The binder covers a patch of helices and adjoining loops where exposed aromatic rings lie among acidic side chains. The patch belongs to an NAD-dependent DNA ligase adenylation domain-containing protein from Thermoactinomyces, and the chain used here may be just one domain of it. The binder is a nanobody (VHH) of 121 residues. All structures and all changes in binding come from computation, not from measurement.

Target sequence: MTKYKLTPLERIEALRRNILIHSCLYYVLDSPIWDDATYDAKARELAELQRKYPEEAKRGVYAEEFADFSESVTGFNLPIRGEWVVNKALYLRRLHDEKIKGGRADET

Starting nanobody: QVQLQESGGGLVQAGGSLRLSCTYSGQTSGIIYVGWFRQAPGKERETVATIEKLGGGTQYADAVKGRFTISRDNAKDTVYLEMNSLKPEDTAVYYCASNRALPSGGYEENWGQGTQVTVSS

In silico complex, binder last:
């Protein structure tokens, strides 16, 4: 199925959310899902998009918190302990743990 | 806990080069940065360079900027310090150390045993 192409702002917002969630998994929950290379690639993509689209970078979710973001900025100091971020990280950890344990989805 | 082991120290002539390695192991998720520190006889220990485990951001002491390069290979759990244009003033014991975030909000700091670097004039 052909997917609708995301706007630059939609891509920036998705990457901001994912950087927060995966930073939380790594720094707070001690349960990383992305390996370091994947994290670095996503951080680099976000930094490049924000440089390429500076007007979009001023808007959207977490715009203030990511205003000075670059590929070398630590995710540790981002808002990775907020309720929404933690809840999403916990949900992803649960799904990931279930996938690693194996078994069929219909075996409940 | 994180365990760290330095290697690559030695004696080198002024103007020469040396590469230090630091291999770390144990609880490595949550590491914020790994760094190199040094202590010369009669002096306080000082930061030389740090690298973020994620993102790879680096910081350097002014005394080593342009001469030393810190780098990482996360697949090997290893951090390097490439030291060029060495001066007698660089003579010190070089330590590798990590700073790891704890779920409680505190930090865990772990140190290697150190490796001697001696730069002769």
């Amino acid at each position: 199925m052909t997917k609708y192409k995301l706007t630059p702002l939609e891509r920036i917002e998705a990457l901001r959310r994912n950087i927060l969630i995966h930073s939380c998994l790594y720094y707070v929950l001690d349960s990383p899902i992305w390996d370091d290379a994947t994290y670095d690639a996503k951080a680099r993509e976000l930094a490049e998009l924000q440089r390429k689209y500076p007007e979009e970078a001023k808007r959207g979710v977490y715009a203030e918190e990511f205003a000075d973001f670059s590929e070398s900025v630590t995710g540790f100091n981002l808002p990775i302990r907020g309720e929404w971020v933690v809840n999403k990280a916990l949900y992803l950890r649960r799904l990931h743990d279930e996938k690693i344990k194996g078994g069929r989805a219909d075996e409940t | 806990q994180v365990q760290l082991q330095e290697s690559g120290g030695g004696l080198v002539q002024a103007g020469g080069s040396l590469r230090l390695s630091c291999t770390y192991s144990g609880q490595t998720s949550g590491i914020i940065y790994v760094g190199w520190f040094r202590q010369a006889p009669g002096k306080e220990r000082e930061t030389v360079a740090t690298i973020e485990k994620l993102g790879g951001g680096t910081q350097y002491a002014d005394a080593v900027k342009g001469r030393f390069t810190i780098s990482r290979d996360n697949a090997k759990d290893t951090v390097y310090l490439e030291m060029n244009s060495l001066k007698p003033e660089d003579t010190a014991v070089y330590y590798c150390a990590s700073n790891r975030a704890l779920p409680s909000g505190g930090y865990e700091e772990n140190w290697g045993q150190g490796t001697q670097v001696t730069v002769s004039s």

Numbering runs sequentially along each chain and follows no antibody scheme. In the starting model, the binder's CDR1 loop hydrogen bonds to target Tyr26 and Asp30 and rests against Tyr27, Pro32 and Phe76. CDR2 lies across target Tyr26, Tyr27, Asp36, Tyr39, Asp40 and Thr74, while CDR3 reaches Phe76. From the framework, binder Arg72 forms a salt bridge with target Asp40, and binder Asn74 hydrogen bonds to target Asp36.

Every edit is made in the binder, on the incumbent, meaning the best design so far. The starting nanobody is the first incumbent.

Asparagine 99 to lysine: the predicted effect on binding is strongly unfavorable. Binder Asn99, in CDR3, has no lasting contact with the target, and the lysine variant cannot be placed on the target with confidence. The contacts do not explain this, though a longer, charged side chain may disturb the shape of the loop. The incumbent stays.

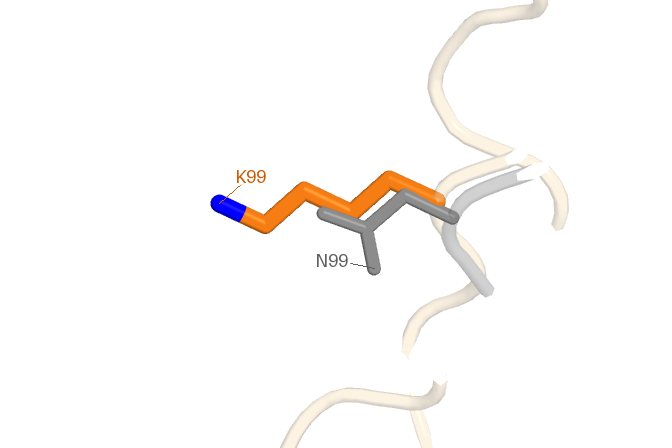
Asparagine 99 to lysine, with the old side chain in gray and the new one in orange; target residues, blue in the close-ups, are too distant to be drawn here. Throughout, dashed lines are the polar contacts of just the one model drawn; the discussion ignores those that don't recur across predictions.

For the glycine 55 to leucine variant, the interface is predicted to bind better. Binder Gly55, in CDR2, offers only a backbone hydrogen bond to target Asp40. Leucine keeps that bond and settles against target Tyr39, Asp40, Ala43 and Glu71. Elsewhere, binder Gly30 gains a main-chain hydrogen bond with the backbone of target Tyr26. The likely benefit is that leucine covers surface that glycine leaves bare, since even acidic residues have carbon atoms to pack against. This variant becomes the incumbent.

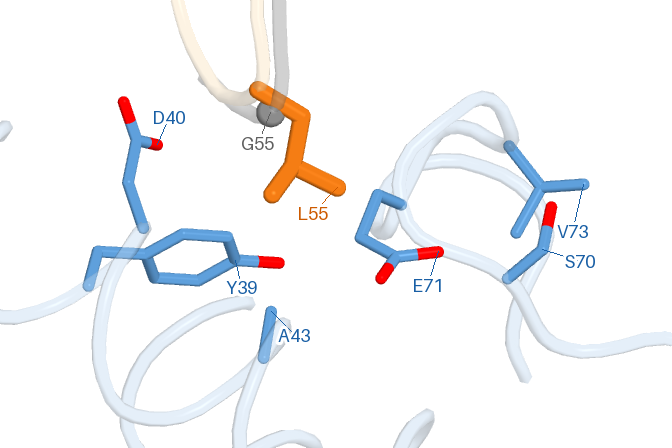
Glycine 55 to leucine, with target Tyr39, Asp40, Ala43, Ser70, Glu71 and Val73.

Predicted binding after glycine 30 to leucine is far worse than the incumbent's. Binder Gly30, in CDR1, makes the backbone bond to target Tyr26 that has just appeared, and with leucine there the model finds no reliable binding mode. Such a close approach between main chains may leave little room for a side chain. The edit is dropped.

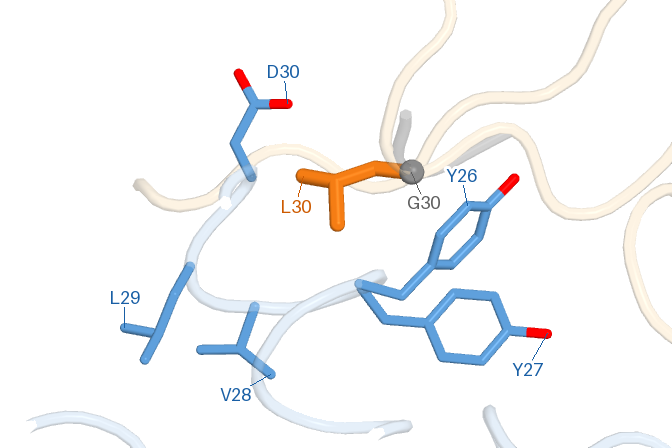
Glycine 30 to leucine, overlaid on the earlier design's pose, with target Tyr26, Tyr27, Val28, Leu29 and Asp30.

Alanine 101 to valine is computed to be very unfavorable for binding. Binder Ala101, in CDR3, sets its methyl group against the ring of target Phe76. The valine variant has no dependable placement, which suggests that the space beside the ring is too tight for a branched side chain. Alanine stays.

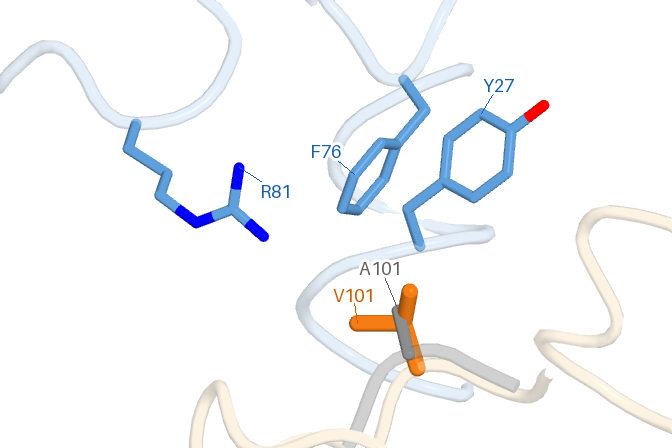
Alanine 101 to valine, overlaid on the earlier design's pose, with target Tyr27, Phe76 and Arg81.

The lysine 53 to arginine variant is expected to bind much worse. Binder Lys53, in CDR2, forms a salt bridge with target Asp36. Arginine preserves the positive charge, yet the modelled complex becomes uncertain. Charge alone is apparently not enough, and the broad, flat guanidinium group may fit less well than lysine's compact amine. The incumbent is unchanged.

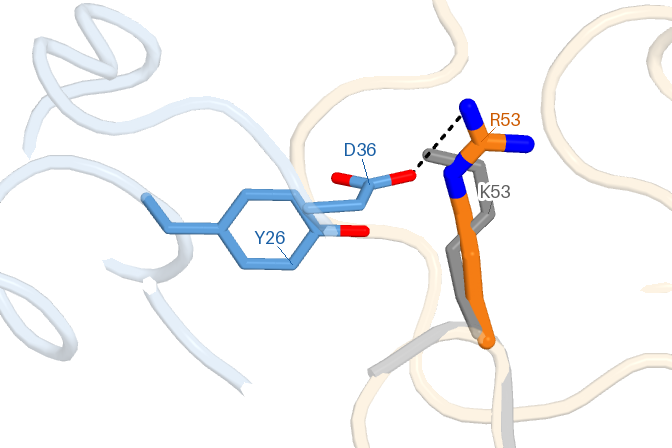
Lysine 53 to arginine, with target Tyr26 and Asp36.

After leucine 55 to histidine, modelled binding falls far below the incumbent's. Binder Leu55 lies against target Tyr39, Asp40, Ala43 and Glu71, whereas histidine gives no trustworthy arrangement of the two proteins. A rigid, polar ring is probably a poor substitute for an aliphatic side chain here, even with acidic residues nearby. Leucine is retained.

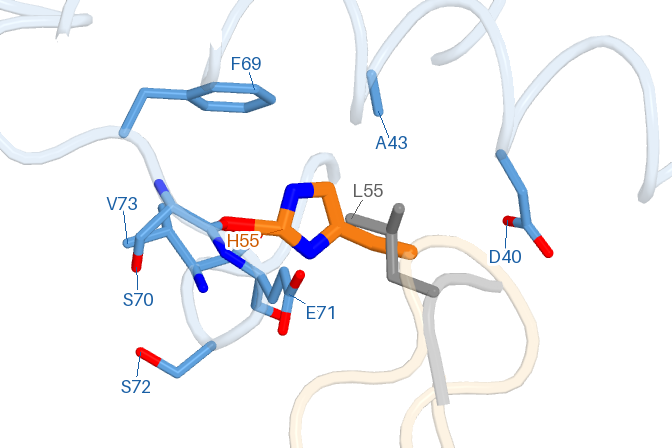
Leucine 55 to histidine, with target Asp40, Ala43, Phe69, Ser70, Glu71, Ser72 and Val73.

Isoleucine 32 to phenylalanine: the computed effect on binding is strongly unfavorable. Binder Ile32, in CDR1, contacts the rings of target Tyr27 and Phe76. Another aromatic ring could in principle stack with these, but the variant does not dock convincingly. The site seems to suit the shorter, branched shape of isoleucine, which stays.

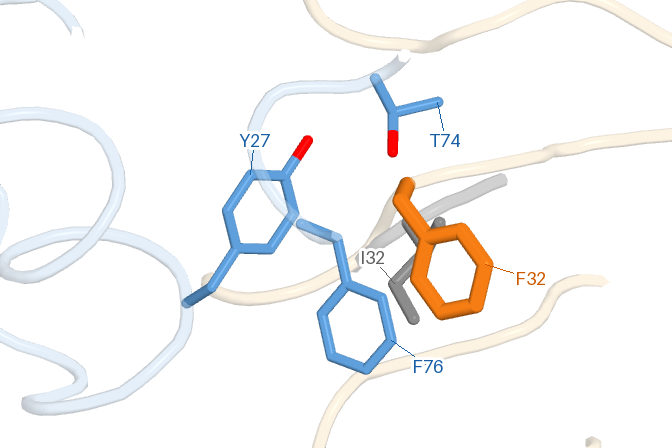
Isoleucine 32 to phenylalanine, with target Tyr27, Thr74 and Phe76.

For the glycine 30 to valine variant, the interface is predicted to bind far worse. In place of a complex with binder Gly30 bonded to the backbone of target Tyr26, there is no well-defined pose. Valine is smaller than leucine, but it branches right beside the main chain and may block the same close approach. The edit is discarded.

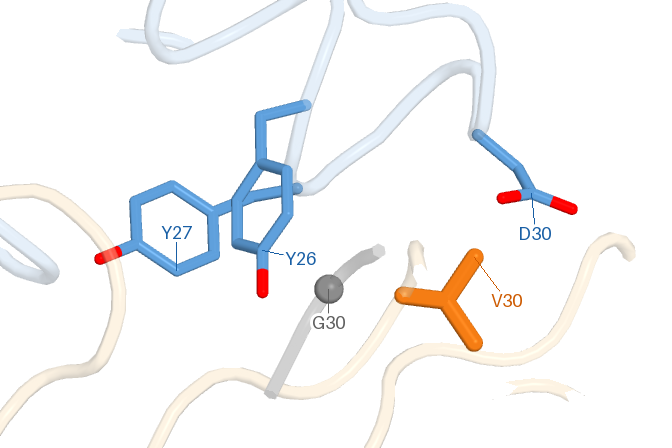
Glycine 30 to valine, with target Tyr26, Tyr27 and Asp30.

Expected binding after leucine 54 to tyrosine is much worse than the incumbent's. Binder Leu54, in CDR2, nestles among target Tyr26, Tyr27, Asp36 and Tyr39. With tyrosine, the position of the binder is no longer well determined. A hollow lined with rings plausibly accepts a compact aliphatic group more readily than a long, flat aromatic one. Leucine remains.

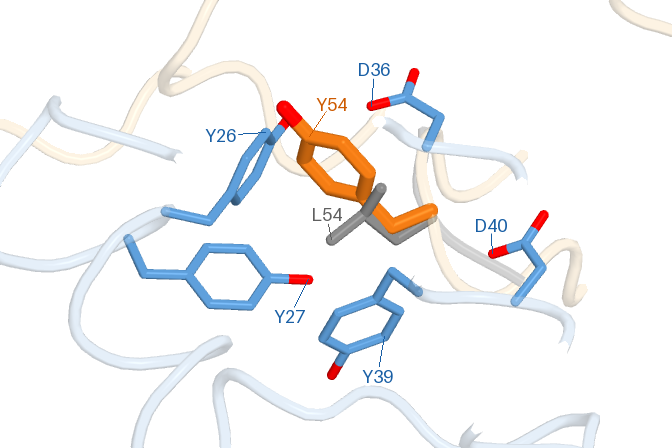
Leucine 54 to tyrosine, overlaid on the earlier design's pose, with target Tyr26, Tyr27, Asp36, Tyr39 and Asp40.

Glycine 30 to phenylalanine is modelled as very unfavorable for binding. As with leucine and valine, no credible complex emerges to replace the one in which binder Gly30 bonds to target Tyr26. The shared result points to a lack of space, or to a backbone conformation that glycine adopts most easily. The incumbent holds.

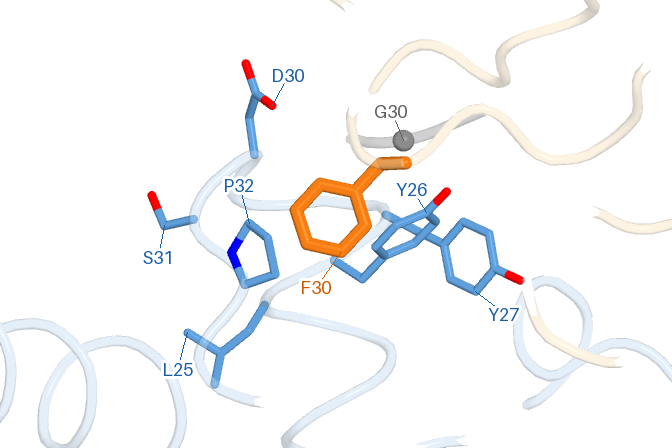
Glycine 30 to phenylalanine, overlaid on the earlier design's pose, with target Leu25, Tyr26, Tyr27, Asp30, Ser31 and Pro32.

The proline 103 to glycine variant is predicted to bind better. Binder Pro103, in CDR3, only grazes target Val28 and Asp30. Glycine makes a backbone hydrogen bond to target Arg81, and nearby, binder Ala101 gains contact with target Tyr27. Proline's ring restricts the main chain, so removing it probably lets the loop relax onto the target. This variant is the new incumbent, carrying Leu55 and Gly103.

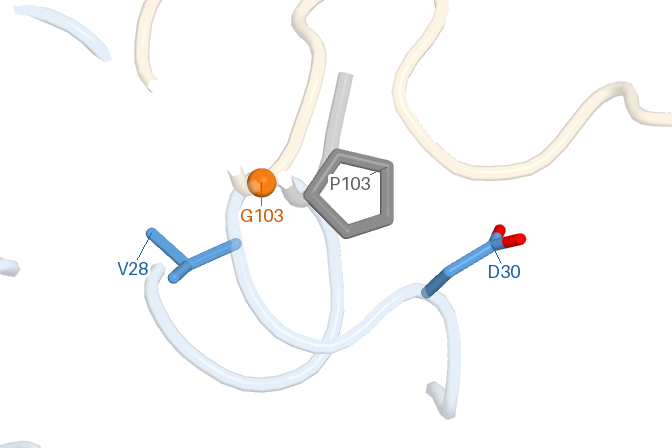
Proline 103 to glycine, with target Val28 and Asp30.

Computed binding after isoleucine 31 to methionine is worse than the incumbent's. Binder Ile31, in CDR1, hydrogen bonds to target Tyr26 through its backbone. Methionine does the same, and binder Thr28 adds a backbone bond to that tyrosine, so the contacts do not account for the decline. The stiffer isoleucine may help hold the loop in shape, and it is kept.

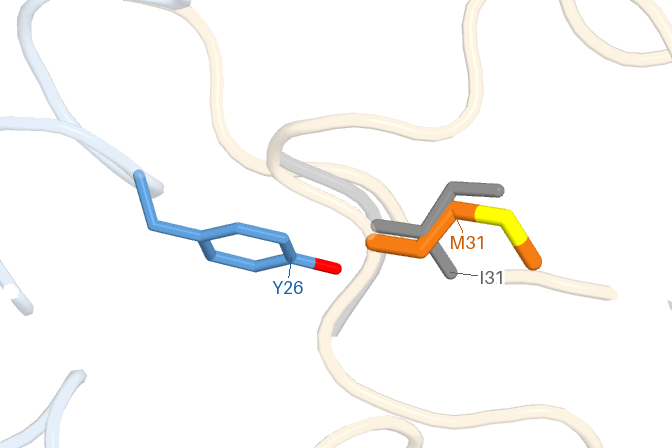
Isoleucine 31 to methionine, with target Tyr26.

Glycine 30 to valine, now on the incumbent with Gly103: the predicted effect on binding is strongly unfavorable. Binder Gly30 still pairs with the backbone of target Tyr26, and valine again leaves the pose unresolved. The change in CDR3 does not appear to ease the constraint on CDR1, so glycine stays.

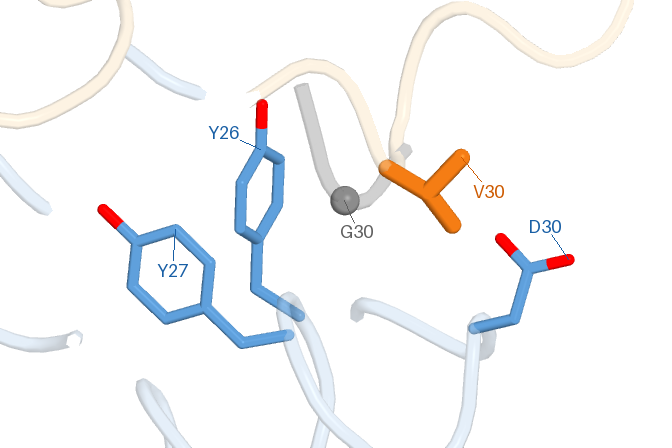
Glycine 30 to valine, overlaid on the earlier design's pose, with target Tyr26, Tyr27 and Asp30.

For the leucine 54 to phenylalanine variant, the modelled interface binds far worse. The ring keeps leucine's contacts with target Tyr26, Asp36 and Tyr39, but trades Tyr27 for Asp40. The losses spread: binder Ser29 leaves target Pro32, binder Gly30 loses its bond to target Tyr26, and binder Leu55 comes off target Tyr39. The larger side chain seems to lever its neighbors away from the surface. Since tyrosine also fares poorly, the ring is a likelier cause than the hydroxyl. The edit is dropped.

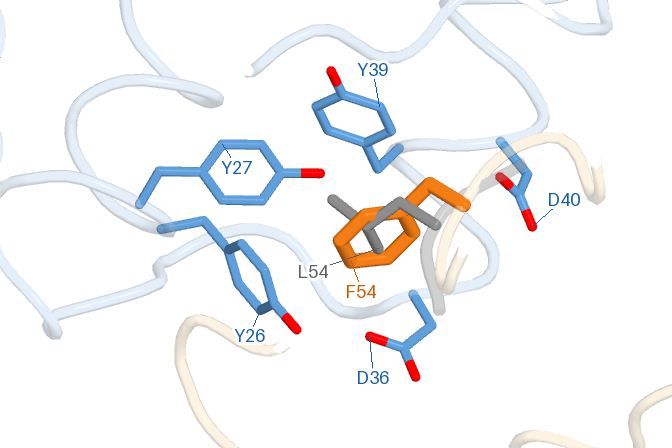
Leucine 54 to phenylalanine, with target Tyr26, Tyr27, Asp36, Tyr39 and Asp40.

After arginine 100 to asparagine, predicted binding is far below the incumbent's. Binder Arg100, in CDR3, only brushes target Asp30, yet the asparagine variant has no settled position on the target. So light a contact hardly explains the loss. Arginine may contribute through longer-range attraction to the acidic surface or by supporting its own loop, and it is retained.

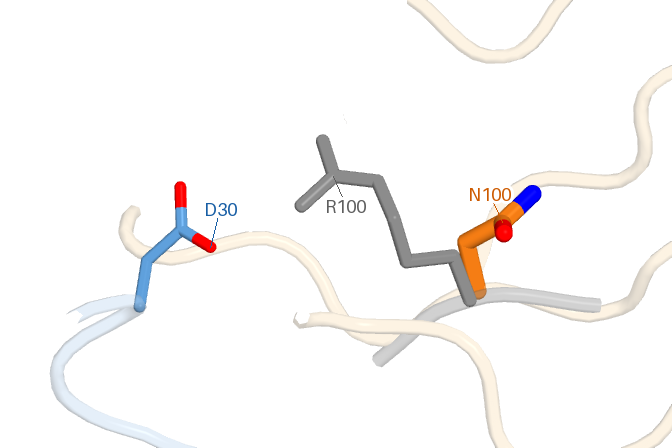
Arginine 100 to asparagine, overlaid on the earlier design's pose, with target Asp30.

Lysine 53 to arginine, repeated with Gly103 in place, is computed to be very unfavorable for binding. This time the complex is defined: arginine keeps the salt bridge to target Asp36, and binder Thr28 gains a backbone bond to target Tyr26. Nothing in these contacts explains the drop, but lysine is preferred on both backgrounds and stays.

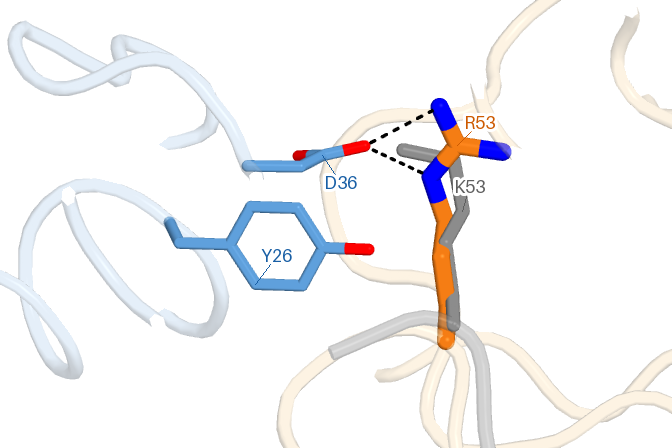
Lysine 53 to arginine, with target Tyr26 and Asp36.

The leucine 55 to serine variant is expected to bind much worse. Serine is too short to match leucine's reach across target Tyr39, Asp40, Ala43 and Glu71, and no reliable pose is found. Size cannot be the whole reason, because the starting design docks with glycine here. Together with histidine, the result suggests that polar side chains suit this spot poorly. The incumbent is unchanged.

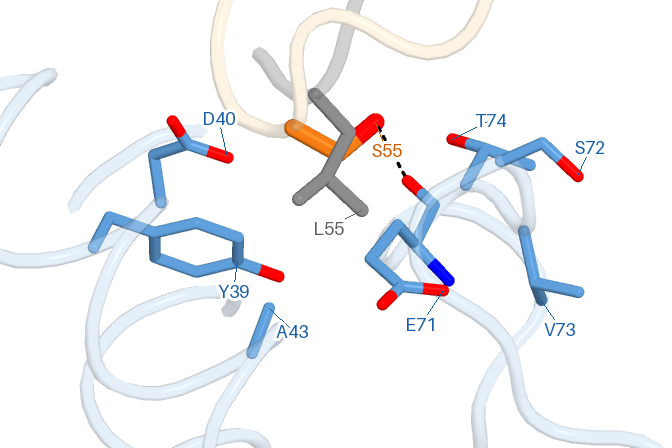
Leucine 55 to serine, with target Tyr39, Asp40, Ala43, Glu71, Ser72, Val73 and Thr74.

Predicted binding after threonine 28 to valine is about on par with the incumbent's. Binder Thr28, in CDR1, makes only glancing contact with target Tyr26, while valine forms a backbone hydrogen bond to it. The side chains are nearly the same shape, and the threonine hydroxyl seems to matter little. With no clear gain, the edit is not carried forward.

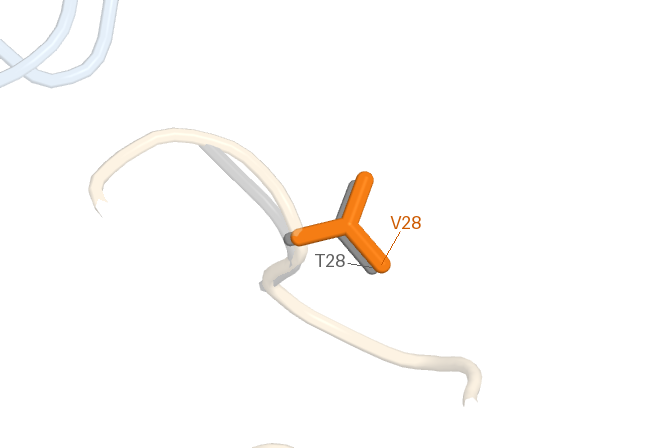
Threonine 28 to valine, with no target residue near enough to be drawn.

Glutamate 52 to leucine: the predicted effect on binding is favorable. Binder Glu52, in CDR2, hydrogen bonds to target Thr74 in the starting model, but in the incumbent it merely skims Ser72 and Thr74. Leucine rests against target Val73 and Thr74, and binder Thr28 gains its backbone bond to target Tyr26. That bond also appears in variants that do no better, so the gain more likely comes from the nonpolar contact, perhaps helped by removing a negative charge near an acidic target. This variant becomes the incumbent.

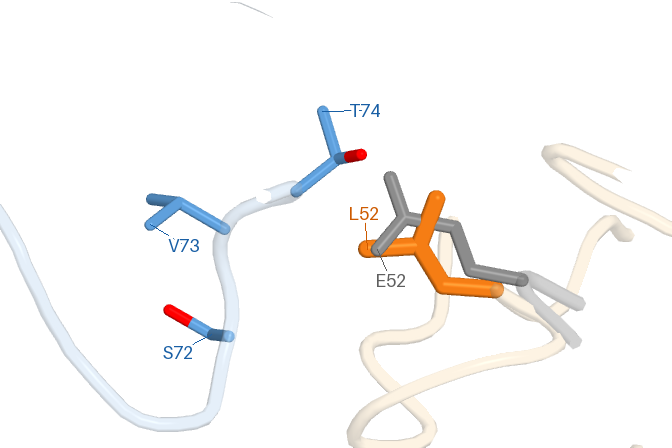
Glutamate 52 to leucine, with target Ser72, Val73 and Thr74.

The best design overall combines glycine 55 to leucine, proline 103 to glycine and glutamate 52 to leucine. It is predicted to bind far better than the starting nanobody, and its interface is modelled with confidence.

Final nanobody: QVQLQESGGGLVQAGGSLRLSCTYSGQTSGIIYVGWFRQAPGKERETVATILKLLGGTQYADAVKGRFTISRDNAKDTVYLEMNSLKPEDTAVYYCASNRALGSGGYEENWGQGTQVTVSS

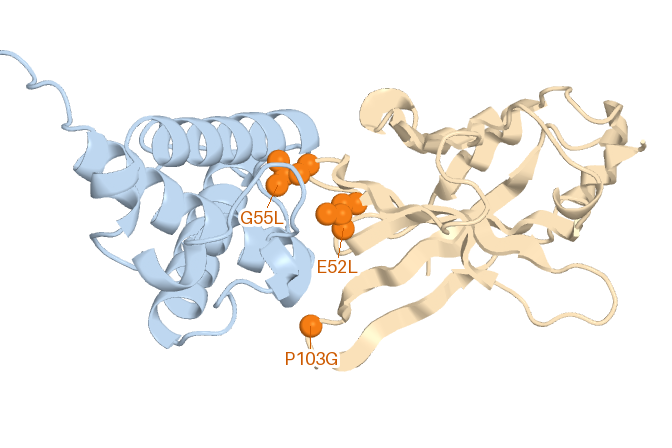
The whole final complex, with the target in pale blue, the binder in pale orange and the side chains that differ from the start as orange spheres.

On this target, the predictions favor aliphatic side chains of closely matched size. Binder Leu54 sits among target Tyr26, Tyr27, Asp36 and Tyr39, with binder Leu55 extending the cover to Asp40, Ala43 and Glu71, and binder Leu52 to Val73 and Thr74. Binder Ile32 and Ala101 meet target Tyr27 and Phe76, and binder Tyr107 also lies against Phe76.

They also favor loops that can bring their backbone up to the surface. Binder Thr28, Gly30 and Ile31 hydrogen bond to target Tyr26 through the main chain, while binder Ser29 touches target Tyr26 and Pro32 and bonds to Asp30. In CDR3, glycine at 103 goes with backbone bonds from binder Leu102 and Gly103 to target Arg81.

The target's aspartates are met by positive charges in the final model: binder Lys53 pairs with Asp36 and also hydrogen bonds to Tyr26, binder Arg100 pairs with Asp30, and binder Arg72 with Asp40. The framework residues Arg72 and Asn74, the latter still bonded to target Asp36, are untested, and Arg72 lies close to the like charge of target Arg44.

The predictions argue against larger hydrophobic residues in place of binder Gly30, aromatic rings at 32 or 54, valine at 101, and histidine or serine at 55. They also disfavor methionine at 31, arginine at 53, lysine at 99 and asparagine at 100, although the contacts leave those losses largely unexplained. The favored binder adds nonpolar contact where the target surface is thinly covered and keeps the existing fit wherever it is already close.